Scientist: The target is a Rap1a/Tai family immunity protein from Pseudomonas, possibly just one domain of it.
Target sequence: MKAGIAAVVALVTSLGGANALADGNELLKQCQAMITFIDSDGKEGGGYGPGYCMGVLSGVTSLRGITNPTFPREYQTCLPTPAPPNIQAARIAVKFMKAYPEKLNLDDGLLVLMALQKAFPCKK
Starting nanobody, the first incumbent, numbered straight along the chain: QVQLQESGGGLVQAGGSLRLSCAVSGIIFSAAILYWYRQAPGKQRELVAIITLFGSTQYADSAKGRFTISRDNTKNTVYLQMDNLKPEDTAVYYCNAFDPNGDYWGQGTQVTVSS

Predicted starting complex, target first:
């Protein structure tokens, strides 16, 4: 038990120490997999992608109460009522990331934040 | 109009230091991610350093430990402090700003490191 737990923790930390899974390259791949899954009625794509993509989108969206005040109003995110479905948010993020392939090494949450700032700006 | 103006380049001997500045106008500077790129003669443009709007930084391997990117949101200016310069650092250095509305480039400033 003790030796097995220590081995698992050490393996996870050594694998995670060089991990770049939190960048736009990974997010783009996983959000494309989500879109493929939805568009094929579950026949293609899927796996890890839909959960990963929805998790990043939901995390950034839920923190608007904290992130919006750090920006001038035109850079704040004002979601429409009713809020866009997750698949629409995924398409918005993919479109933004595809437009800037040279920026994909940025953190995934940061790219989502900017994508939403572009797509749903608050009015001045 | 979005404008990025680099300054601080020039000729310096190996082992020396330079500080590049890039003044940015026409965007909300505090919402932008700022970059330094460089392009040596006959080579592709390469990333040197990044500073995010939240202040976190990343460096190319060739710059790590010698170069420091910083930003001053009160002056709308991003800096590149370059220490222990080597002849292979000779290049045109470009400032780049990225925000929700676009990807904006400066004209570049020449850095020449003599041996």
């Amino acid at each position: 038990m003790k030796a097995g737990i220590a081995a698992v923790v050490a393996l996870v930390t050594s694998l995670g120490g060089a991990n770049a899974l939190a960048d736009g390259n990974e997010l783009l791949k996983q959000c494309q997999a989500m879109i493929t899954f939805i568009d094929s009625d579950g026949k293609e794509g899927g796996g890890y992608g839909p959960g990963y993509c929805m998790g990043v989108l939901s995390g950034v969206t839920s923190l608007r109460g904290i992130t919006n005040p750090t920006f001038p109003r035109e850079y704040q995110t004002c979601l429409p009522t009713p809020a866009p479905p997750n698949i629409q948010a995924a398409r918005i993020a993919v479109k933004f990331m595809k437009a800037y392939p040279e920026k994909l090494n940025l953190d995934d949450g940061l790219l989502v934040l900017m994508a939403l700032q572009k797509a749903f700006p608050c009015k001045k | 109009q979005v404008q990025l103006q680099e300054s601080g380049g020039g000729l310096v001997q190996a082992g020396g230091s330079l500080r590049l500045s890039c003044a940015v106008s026409g965007i909300i500077f505090s919402a932008a991610i700022l970059y330094w790129y460089r392009q040596a003669p006959g080579k592709q443009r390469e990333l040197v350093a990044i500073i995010t709007l939240f202040g976190s930084t990343q460096y190319a391997d060739s710059a790590k430990g010698r170069f420091t990117i910083s930003r001053d949101n009160t002056k709308n200016t991003v800096y590149l402090q370059m220490d222990n310069l080597k002849p292979e650092d000779t290049a045109v250095y470009y400032c780049n700003a990225f925000d929700p509305n676009g990807d904006y480039w400066g004209q570049g400033t020449q850095v020449t490191v003599s041996s």
Every structure and binding outcome we discuss is computed, not measured, and may be mistaken. Take N96Y first, in the binder's CDR3 loop. If that mutant were built, would it beat the incumbent at binding the target?

Colleague: Probably not; it is predicted to fall far short. In the incumbent, the binder's Asn96 hydrogen-bonds to the target's Lys103. With tyrosine there, the model no longer settles on a reliable way for the two proteins to dock, so no new contacts can be read. My inference is that tyrosine is too bulky for a spot that suits a small polar side chain. The starting design remains the incumbent.

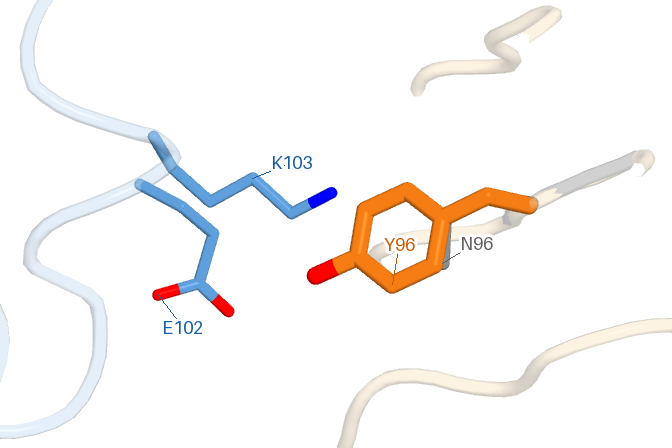
Close-up of N96Y laid onto the earlier design's pose, with the old side chain in gray, the new one in orange, and the target's Glu102 and Lys103 in blue. Dashes in these pictures mark polar contacts in a single prediction; the text follows the consensus of the predictions, so the two can differ.

Scientist: Staying in CDR3, consider N101Y. How well does the binder bind after that edit?

Colleague: Probably better than before. The binder's Asn101 makes only glancing contact with the target's Tyr75, Tyr100 and Lys118. Tyrosine lies against Tyr75, and its side chain hydrogen-bonds to the backbone of Glu74. A plausible reason for the gain is that tyrosine offers both an aromatic ring and a polar hydroxyl, where asparagine has no ring to pack. This mutant becomes the incumbent, so Tyr101 is carried forward.

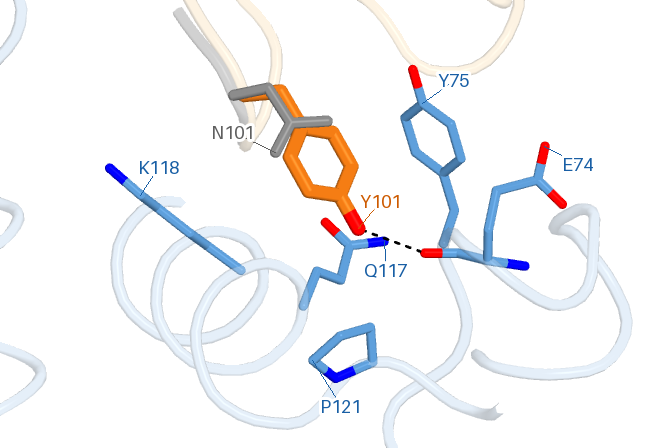
Close-up of N101Y, showing the target's Glu74, Tyr75, Gln117, Lys118 and Pro121.

Scientist: Next to it is the binder's Pro100, also in CDR3. Is the binder improved by P100N?

Colleague: It appears not; predicted binding worsens by a wide margin. Pro100 rests against four target residues: Tyr75, Met114, Gln117 and Lys118. Once it is asparagine, the predicted complex has no dependable arrangement. Asparagine is more polar than proline, which may suit this partly greasy surface poorly. The incumbent keeps Pro100.

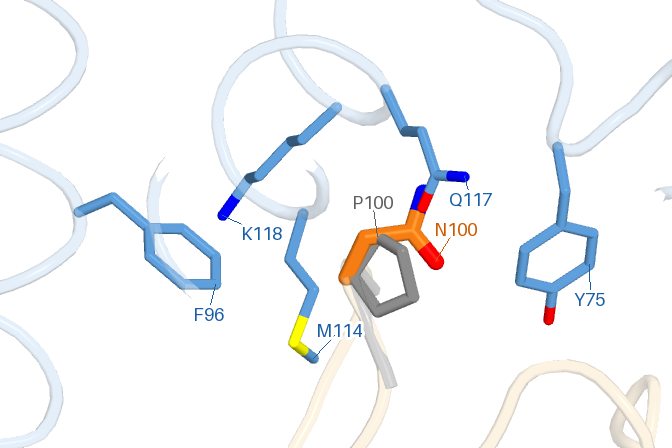
Close-up of P100N, showing the target's Tyr75, Phe96, Met114, Gln117 and Lys118.

Scientist: Now CDR1, and a very small change: A31G. Would that mutant be expected to outdo the incumbent?

Colleague: Probably not; it is predicted to bind less well. The binder's Ala31 sits against the target's Phe71 and Tyr75. Glycine keeps only a faint touch on Tyr75 and loses Phe71. The likely cause is the missing methyl group, which is all that alanine has to offer those two rings. Ala31 stays.

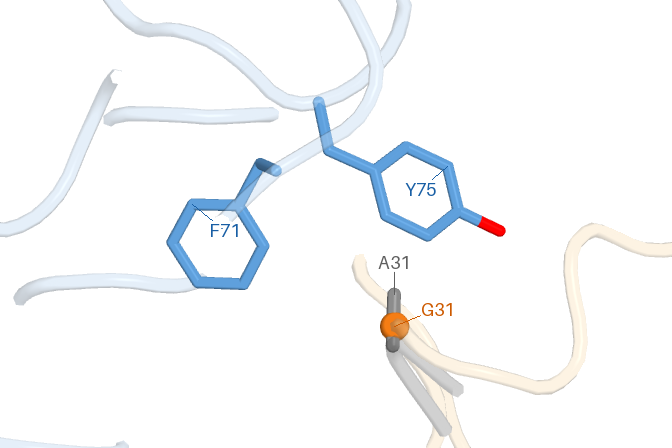
Close-up of A31G, showing the target's Phe71 and Tyr75.

Scientist: The binder's Tyr35 is nearby in sequence, at the end of CDR1. After Y35S, how well does the binder bind?

Colleague: Probably about as well as before. Tyr35 packs against the target's Lys103, and serine makes no lasting contact. Other binder residues pick up contacts, though: Tyr37 hydrogen-bonds to Lys103, Arg45 forms a salt bridge with the target's Glu102, and Ile50 packs on Leu106. Those gains may offset the loss. With no predicted advantage, the edit isn't adopted, and Tyr35 remains.

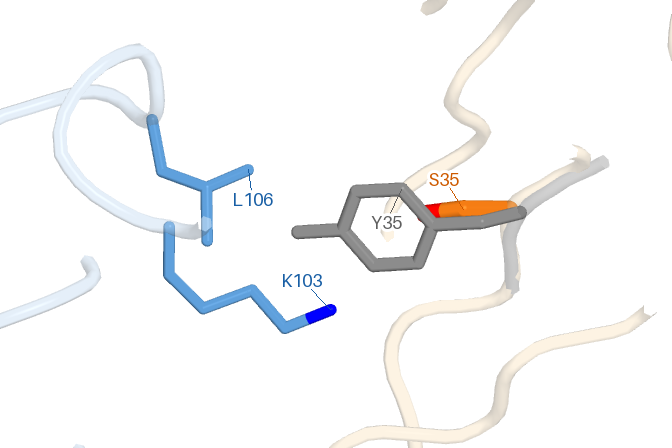
Close-up of Y35S, showing the target's Lys103 and Leu106.

Scientist: Back to the start of CDR1, where the binder has Ile28. Does I28T improve the binder?

Colleague: It appears so; the mutant is predicted to bind better. Ile28 packs on the target's Pro72 and Tyr75, and Thr28 packs on the same two residues. The contacts therefore don't explain the gain. What they do show is that the smaller, more polar threonine can hold this position without giving up either neighbour. I28T joins N101Y in the incumbent.

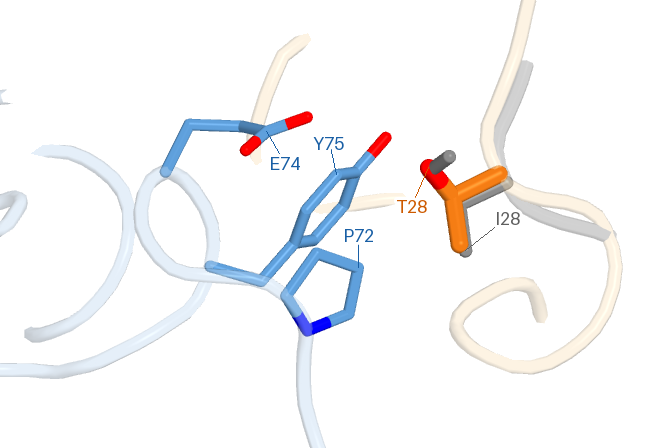
Close-up of I28T, showing the target's Pro72, Glu74 and Tyr75.

Scientist: Here is a pair, I33V/T57I: the first in CDR1, the second in CDR2. Would the double mutant, if built, beat the incumbent at binding?

Colleague: Most likely, yes, according to the prediction, though the contacts don't say why. The binder's Ile33 packs on the target's Leu106 and Leu110, while the shorter valine keeps only Leu106. At position 57, neither threonine nor isoleucine has a steady contact with the target. Because the edits came together, the gain can't be assigned to either one. Both Val33 and Ile57 go into the incumbent.

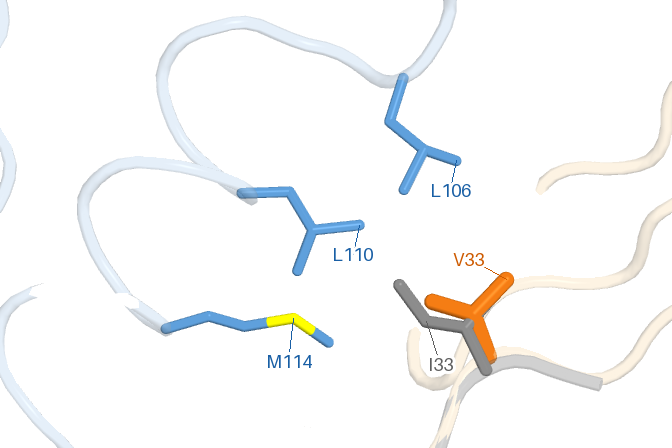
Close-up of I33V, showing the target's Leu106, Leu110 and Met114.

Scientist: Then the binder's Phe98, in CDR3. How well does the binder bind after F98I?

Colleague: Probably much less well than before. Phe98 reaches five target residues: Phe96, Tyr100, Lys103, Leu106 and Met114. With isoleucine, the model can't place the binder with any assurance. Isoleucine is greasy too, so greasiness alone seems not to be enough; the flat aromatic ring may be what matters. Phe98 is retained.

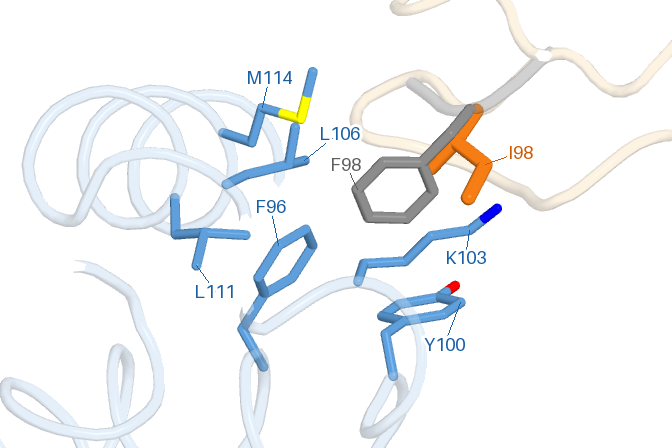
Close-up of F98I laid onto the earlier design's pose, showing the target's Phe96, Tyr100, Lys103, Leu106, Leu111 and Met114.

Scientist: The binder's Asp103, later in CDR3, has a mixed setting: it pairs with the target's Lys103 but also lies close to Glu102, which carries the same charge as it does. Is the binder improved by D103S?

Colleague: It appears not; predicted binding drops heavily. Asp103 has a salt bridge with Lys103 and packs on the target's Tyr100. Serine only grazes Tyr100, Glu102 and Lys103. Removing the negative charge does relieve the clash with Glu102, but it also ends the salt bridge, and the outcome suggests that the salt bridge matters more. Asp103 stays in the incumbent.

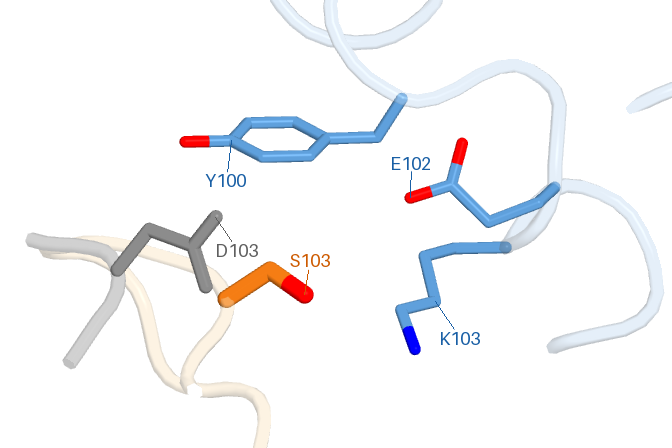
Close-up of D103S, showing the target's Tyr100, Glu102 and Lys103.

Scientist: Tyr101 is now part of the incumbent. Suppose it is swapped for a greasy side chain, Y101L. Would that mutant come out ahead?

Colleague: Probably not; it is expected to fall short. In the present incumbent, the side chain of Tyr101 hydrogen-bonds to the backbone of the target's Glu74 and Gln117, and it packs on Tyr75. Leucine makes only light contact with Tyr75, Tyr100 and Lys118, and the binder's Asp99 also loses its packing on Tyr75. Leucine has neither a ring nor a polar group, which probably accounts for the drop. Tyr101 is kept.

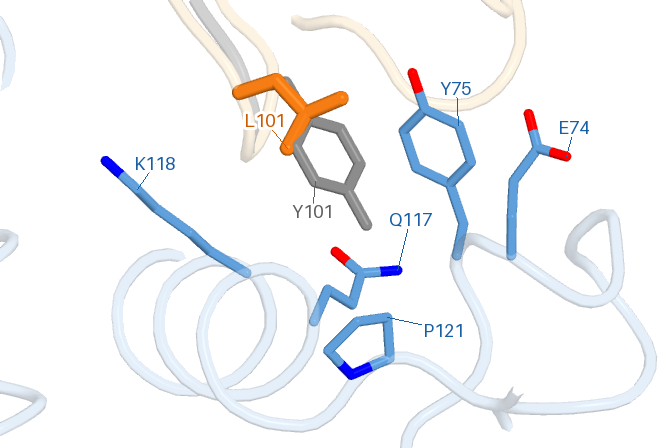
Close-up of Y101L, showing the target's Glu74, Tyr75, Gln117, Lys118 and Pro121.

Scientist: Another pair: V33Y/F98L, in CDR1 and CDR3. How well does the binder bind with both?

Colleague: Probably far less well than before. The incumbent's Val33 packs on the target's Leu106, and Phe98 has its five partners, Leu106 among them. With both edits, no trustworthy docked arrangement emerges. The pair can't be separated, so V33Y can't be judged by itself. F98L would fit the earlier result with isoleucine, another greasy side chain without a ring. Neither edit is taken up.

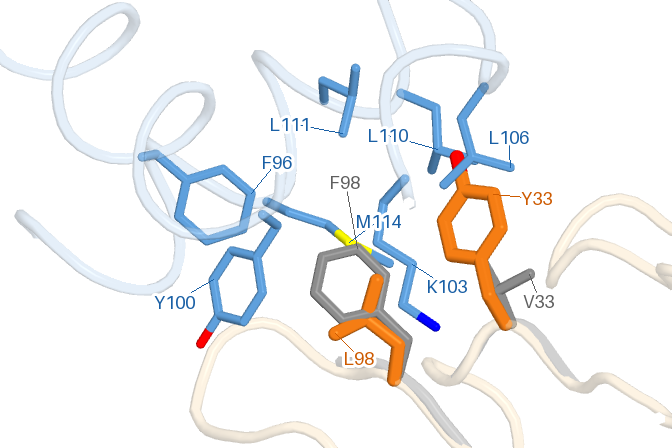
Close-up of V33Y/F98L laid onto the earlier design's pose, showing the target's Phe96, Tyr100, Lys103, Leu106, Leu110, Leu111 and Met114.

Scientist: What about F54W/P100H, which joins an edit in CDR2 to one in CDR3? Is the binder improved?

Colleague: It appears not; the mutant is predicted to bind less well. Trp54 packs on the target's Leu110 and Leu113, just as Phe54 does. His100 keeps all four of proline's neighbours and adds a side-chain hydrogen bond to the backbone of Glu74. However, the binder's Tyr101 loses its own bond to that backbone, so one contact may simply be replacing another. The binder's Asp103 also gains packing on Lys103. None of this clearly explains the decline, and neither edit can be singled out. Phe54 and Pro100 remain.

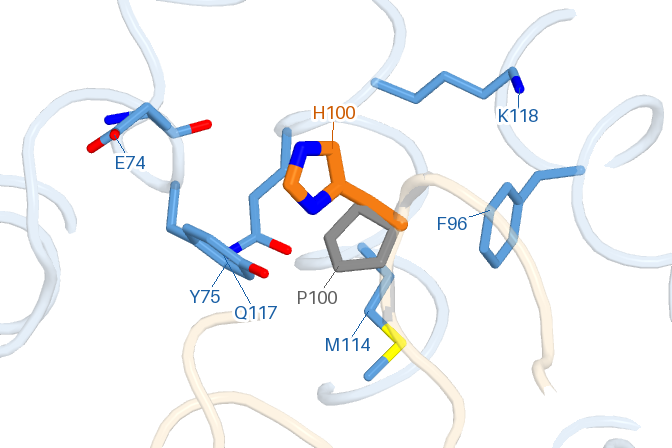
Close-up of P100H from the F54W/P100H mutant, showing the target's Glu74, Tyr75, Phe96, Met114, Gln117 and Lys118.

Scientist: Let me return to the binder's Phe98 with a long, charged side chain: F98R. Would it beat the incumbent if built?

Colleague: Probably not; the prediction puts it far behind. Phe98's surroundings are mostly greasy or aromatic, and the one charged partner, the target's Lys103, is positive. Arginine is positive as well, so repulsion is a reasonable suspicion. As with isoleucine, the model finds no convincing pose, so there are no new contacts to examine. The incumbent still has Phe98.

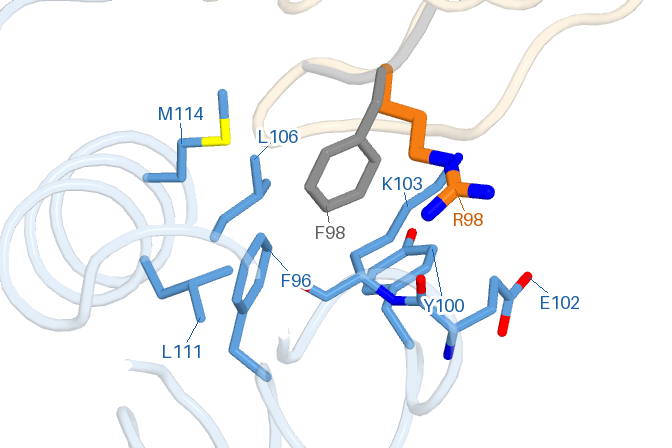
Close-up of F98R laid onto the earlier design's pose, showing the target's Phe96, Tyr100, Glu102, Lys103, Leu106, Leu111 and Met114.

Scientist: And a charge in CDR1, at the threonine brought in earlier: T28D. How well does the binder bind then?

Colleague: Probably less well than before. The listed contacts are identical: both Thr28 and Asp28 pack on the target's Pro72 and Tyr75, and both form a hydrogen bond to Tyr75 through their own backbone. The contacts alone don't explain the loss. One possibility is that aspartate's negative charge is poorly served beside a proline and a tyrosine. Thr28 stays.

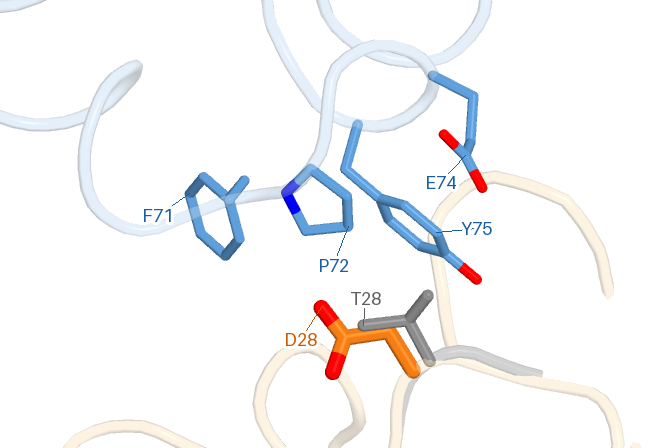
Close-up of T28D, showing the target's Phe71, Pro72, Glu74 and Tyr75.

Scientist: Next, S30H/I50S, in CDR1 and CDR2. Does the binder improve with that pair?

Colleague: It appears not; predicted binding is essentially unchanged. Ser30 has no steady contact with the target, whereas His30 packs on Phe71 and its side chain hydrogen-bonds to the backbone of Thr70. Ile50 gives up a marginal contact with Asn105 and Leu106 when it becomes serine. Elsewhere in the binder, Gln58 gains a hydrogen bond to Asn105, and Tyr101 packs on Glu74. The added contacts bring no predicted benefit overall, and the pair hides what each edit does. The incumbent keeps Ser30 and Ile50.

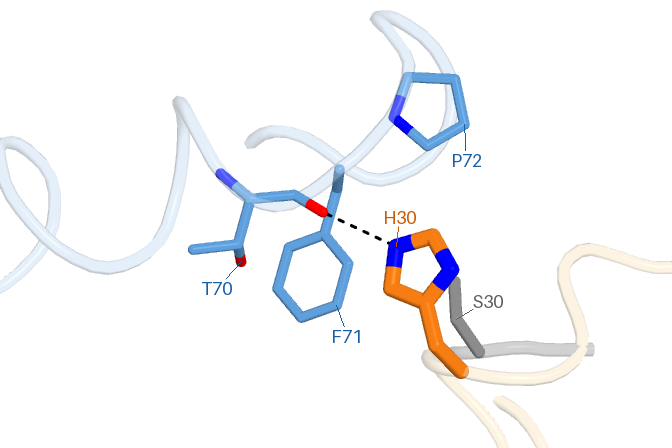
Close-up of S30H from the S30H/I50S mutant, showing the target's Thr70, Phe71 and Pro72.

Scientist: In CDR2, the binder's Leu53 packs on the target's Phe71 and Leu110. Would L53G be expected to outperform the incumbent?

Colleague: Probably not; weaker binding is predicted. Glycine has no lasting contact with the target, so both Phe71 and Leu110 lose this partner. The simplest reading is that a greasy side chain is useful against these two greasy residues, and glycine has no side chain to supply. Leu53 remains in place.

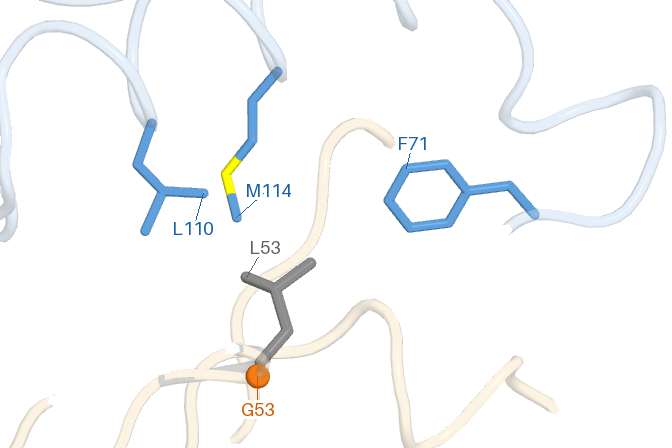
Close-up of L53G, showing the target's Phe71, Leu110 and Met114.

Scientist: The binder's Gly102, in CDR3, barely meets the target's Tyr100. With a large ring there, G102F, how well does the binder bind?

Colleague: Probably less well than before. Phe102 has no more than the same slight contact with Tyr100. The binder's Gln58 gains a hydrogen bond to the backbone of Asn105, but Pro100 loses its packing on Lys118. The added bulk may disturb the neighbouring part of the loop while earning nothing itself. Gly102 is kept.

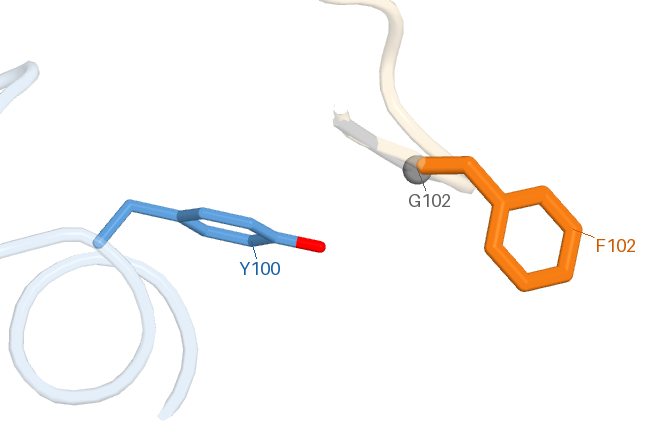
Close-up of G102F, showing the target's Tyr100.

Scientist: Consider D99M, also in CDR3. The binder's Asp99 hydrogen-bonds to the target's Tyr75 and packs on it. Is the binder improved by methionine?

Colleague: It appears not; binding is predicted to worsen. Met99 packs on the target's Glu74 instead, and the contacts with Tyr75 go. CDR1 shifts its contacts too: Thr28 gains a hydrogen bond to Glu74 but no longer packs on Pro72 or Tyr75, while Ala31 trades Phe71 for Pro72 and Glu74. Methionine can't replace aspartate's polar contact with Tyr75, which probably contributes to the loss. The incumbent is unchanged.

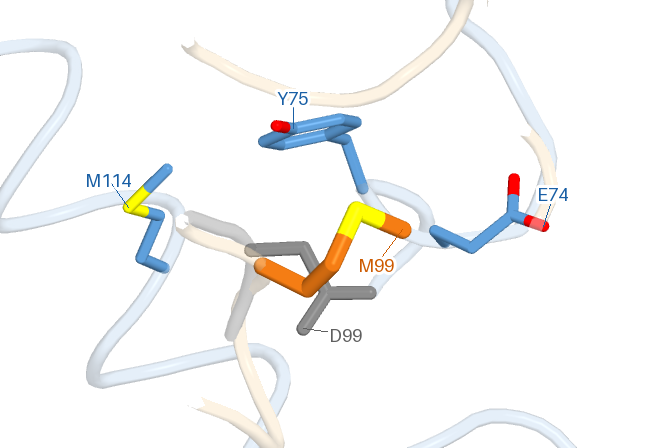
Close-up of D99M, showing the target's Glu74, Tyr75 and Met114.

Scientist: So which design stands as the overall best, and how does it compare with the start?

Colleague: It is the one carrying N101Y, I28T and I33V/T57I. It is predicted to bind far better than the starting design, and its modelled interface is a confident one.
Best design: QVQLQESGGGLVQAGGSLRLSCAVSGITFSAAVLYWYRQAPGKQRELVAIITLFGSIQYADSAKGRFTISRDNTKNTVYLQMDNLKPEDTAVYYCNAFDPYGDYWGQGTQVTVSS

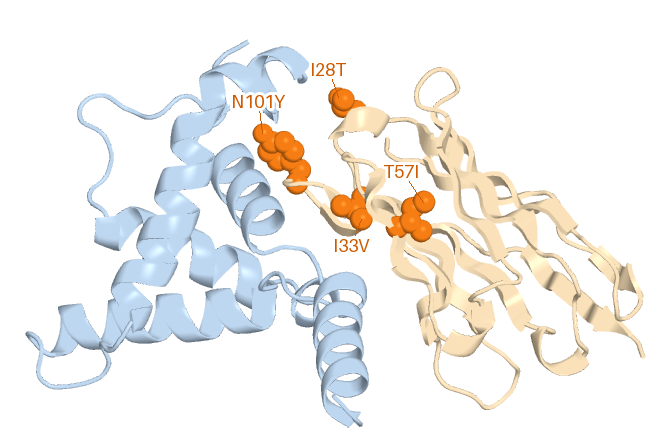
The whole final complex, with the target in pale blue, the binder in pale orange, and the side chains that differ from the start as orange spheres.

Scientist: What does this target want from a binder, then?

Colleague: The predictions favor a CDR3 that does most of the work. Position 98 should be phenylalanine, set among the target's Phe96, Tyr100, Lys103, Leu106 and Met114; isoleucine and arginine each fail badly there, and leucine did so in a pair. Position 103 needs a negative charge for the target's Lys103. Position 96 favors a small polar asparagine over tyrosine. Position 101 favors tyrosine, which combines a ring for Tyr75 with polar contact to the nearby backbone; asparagine and leucine both do less well. Aspartate suits 99, and proline suits 100, though histidine at 100 was tried only alongside another edit.

Scientist: And the other two loops?

Colleague: They supply smaller, mostly greasy contacts. Leucine at 53 and at least a methyl group at 31 are favored near the target's Phe71. Threonine at 28 is preferred to isoleucine or aspartate. Valine at 33 belongs to a favorable pair, but its own share is unknown, as is that of isoleucine at 57. Position 35 looks tolerant, since serine comes out even. What to avoid is a charge at 28, a positive charge or a ringless side chain at 98, bulk at 96 or 102, and glycine where a small greasy contact is already in place. A new contact isn't proof of a gain either: several mutants add some and are still predicted to bind no better.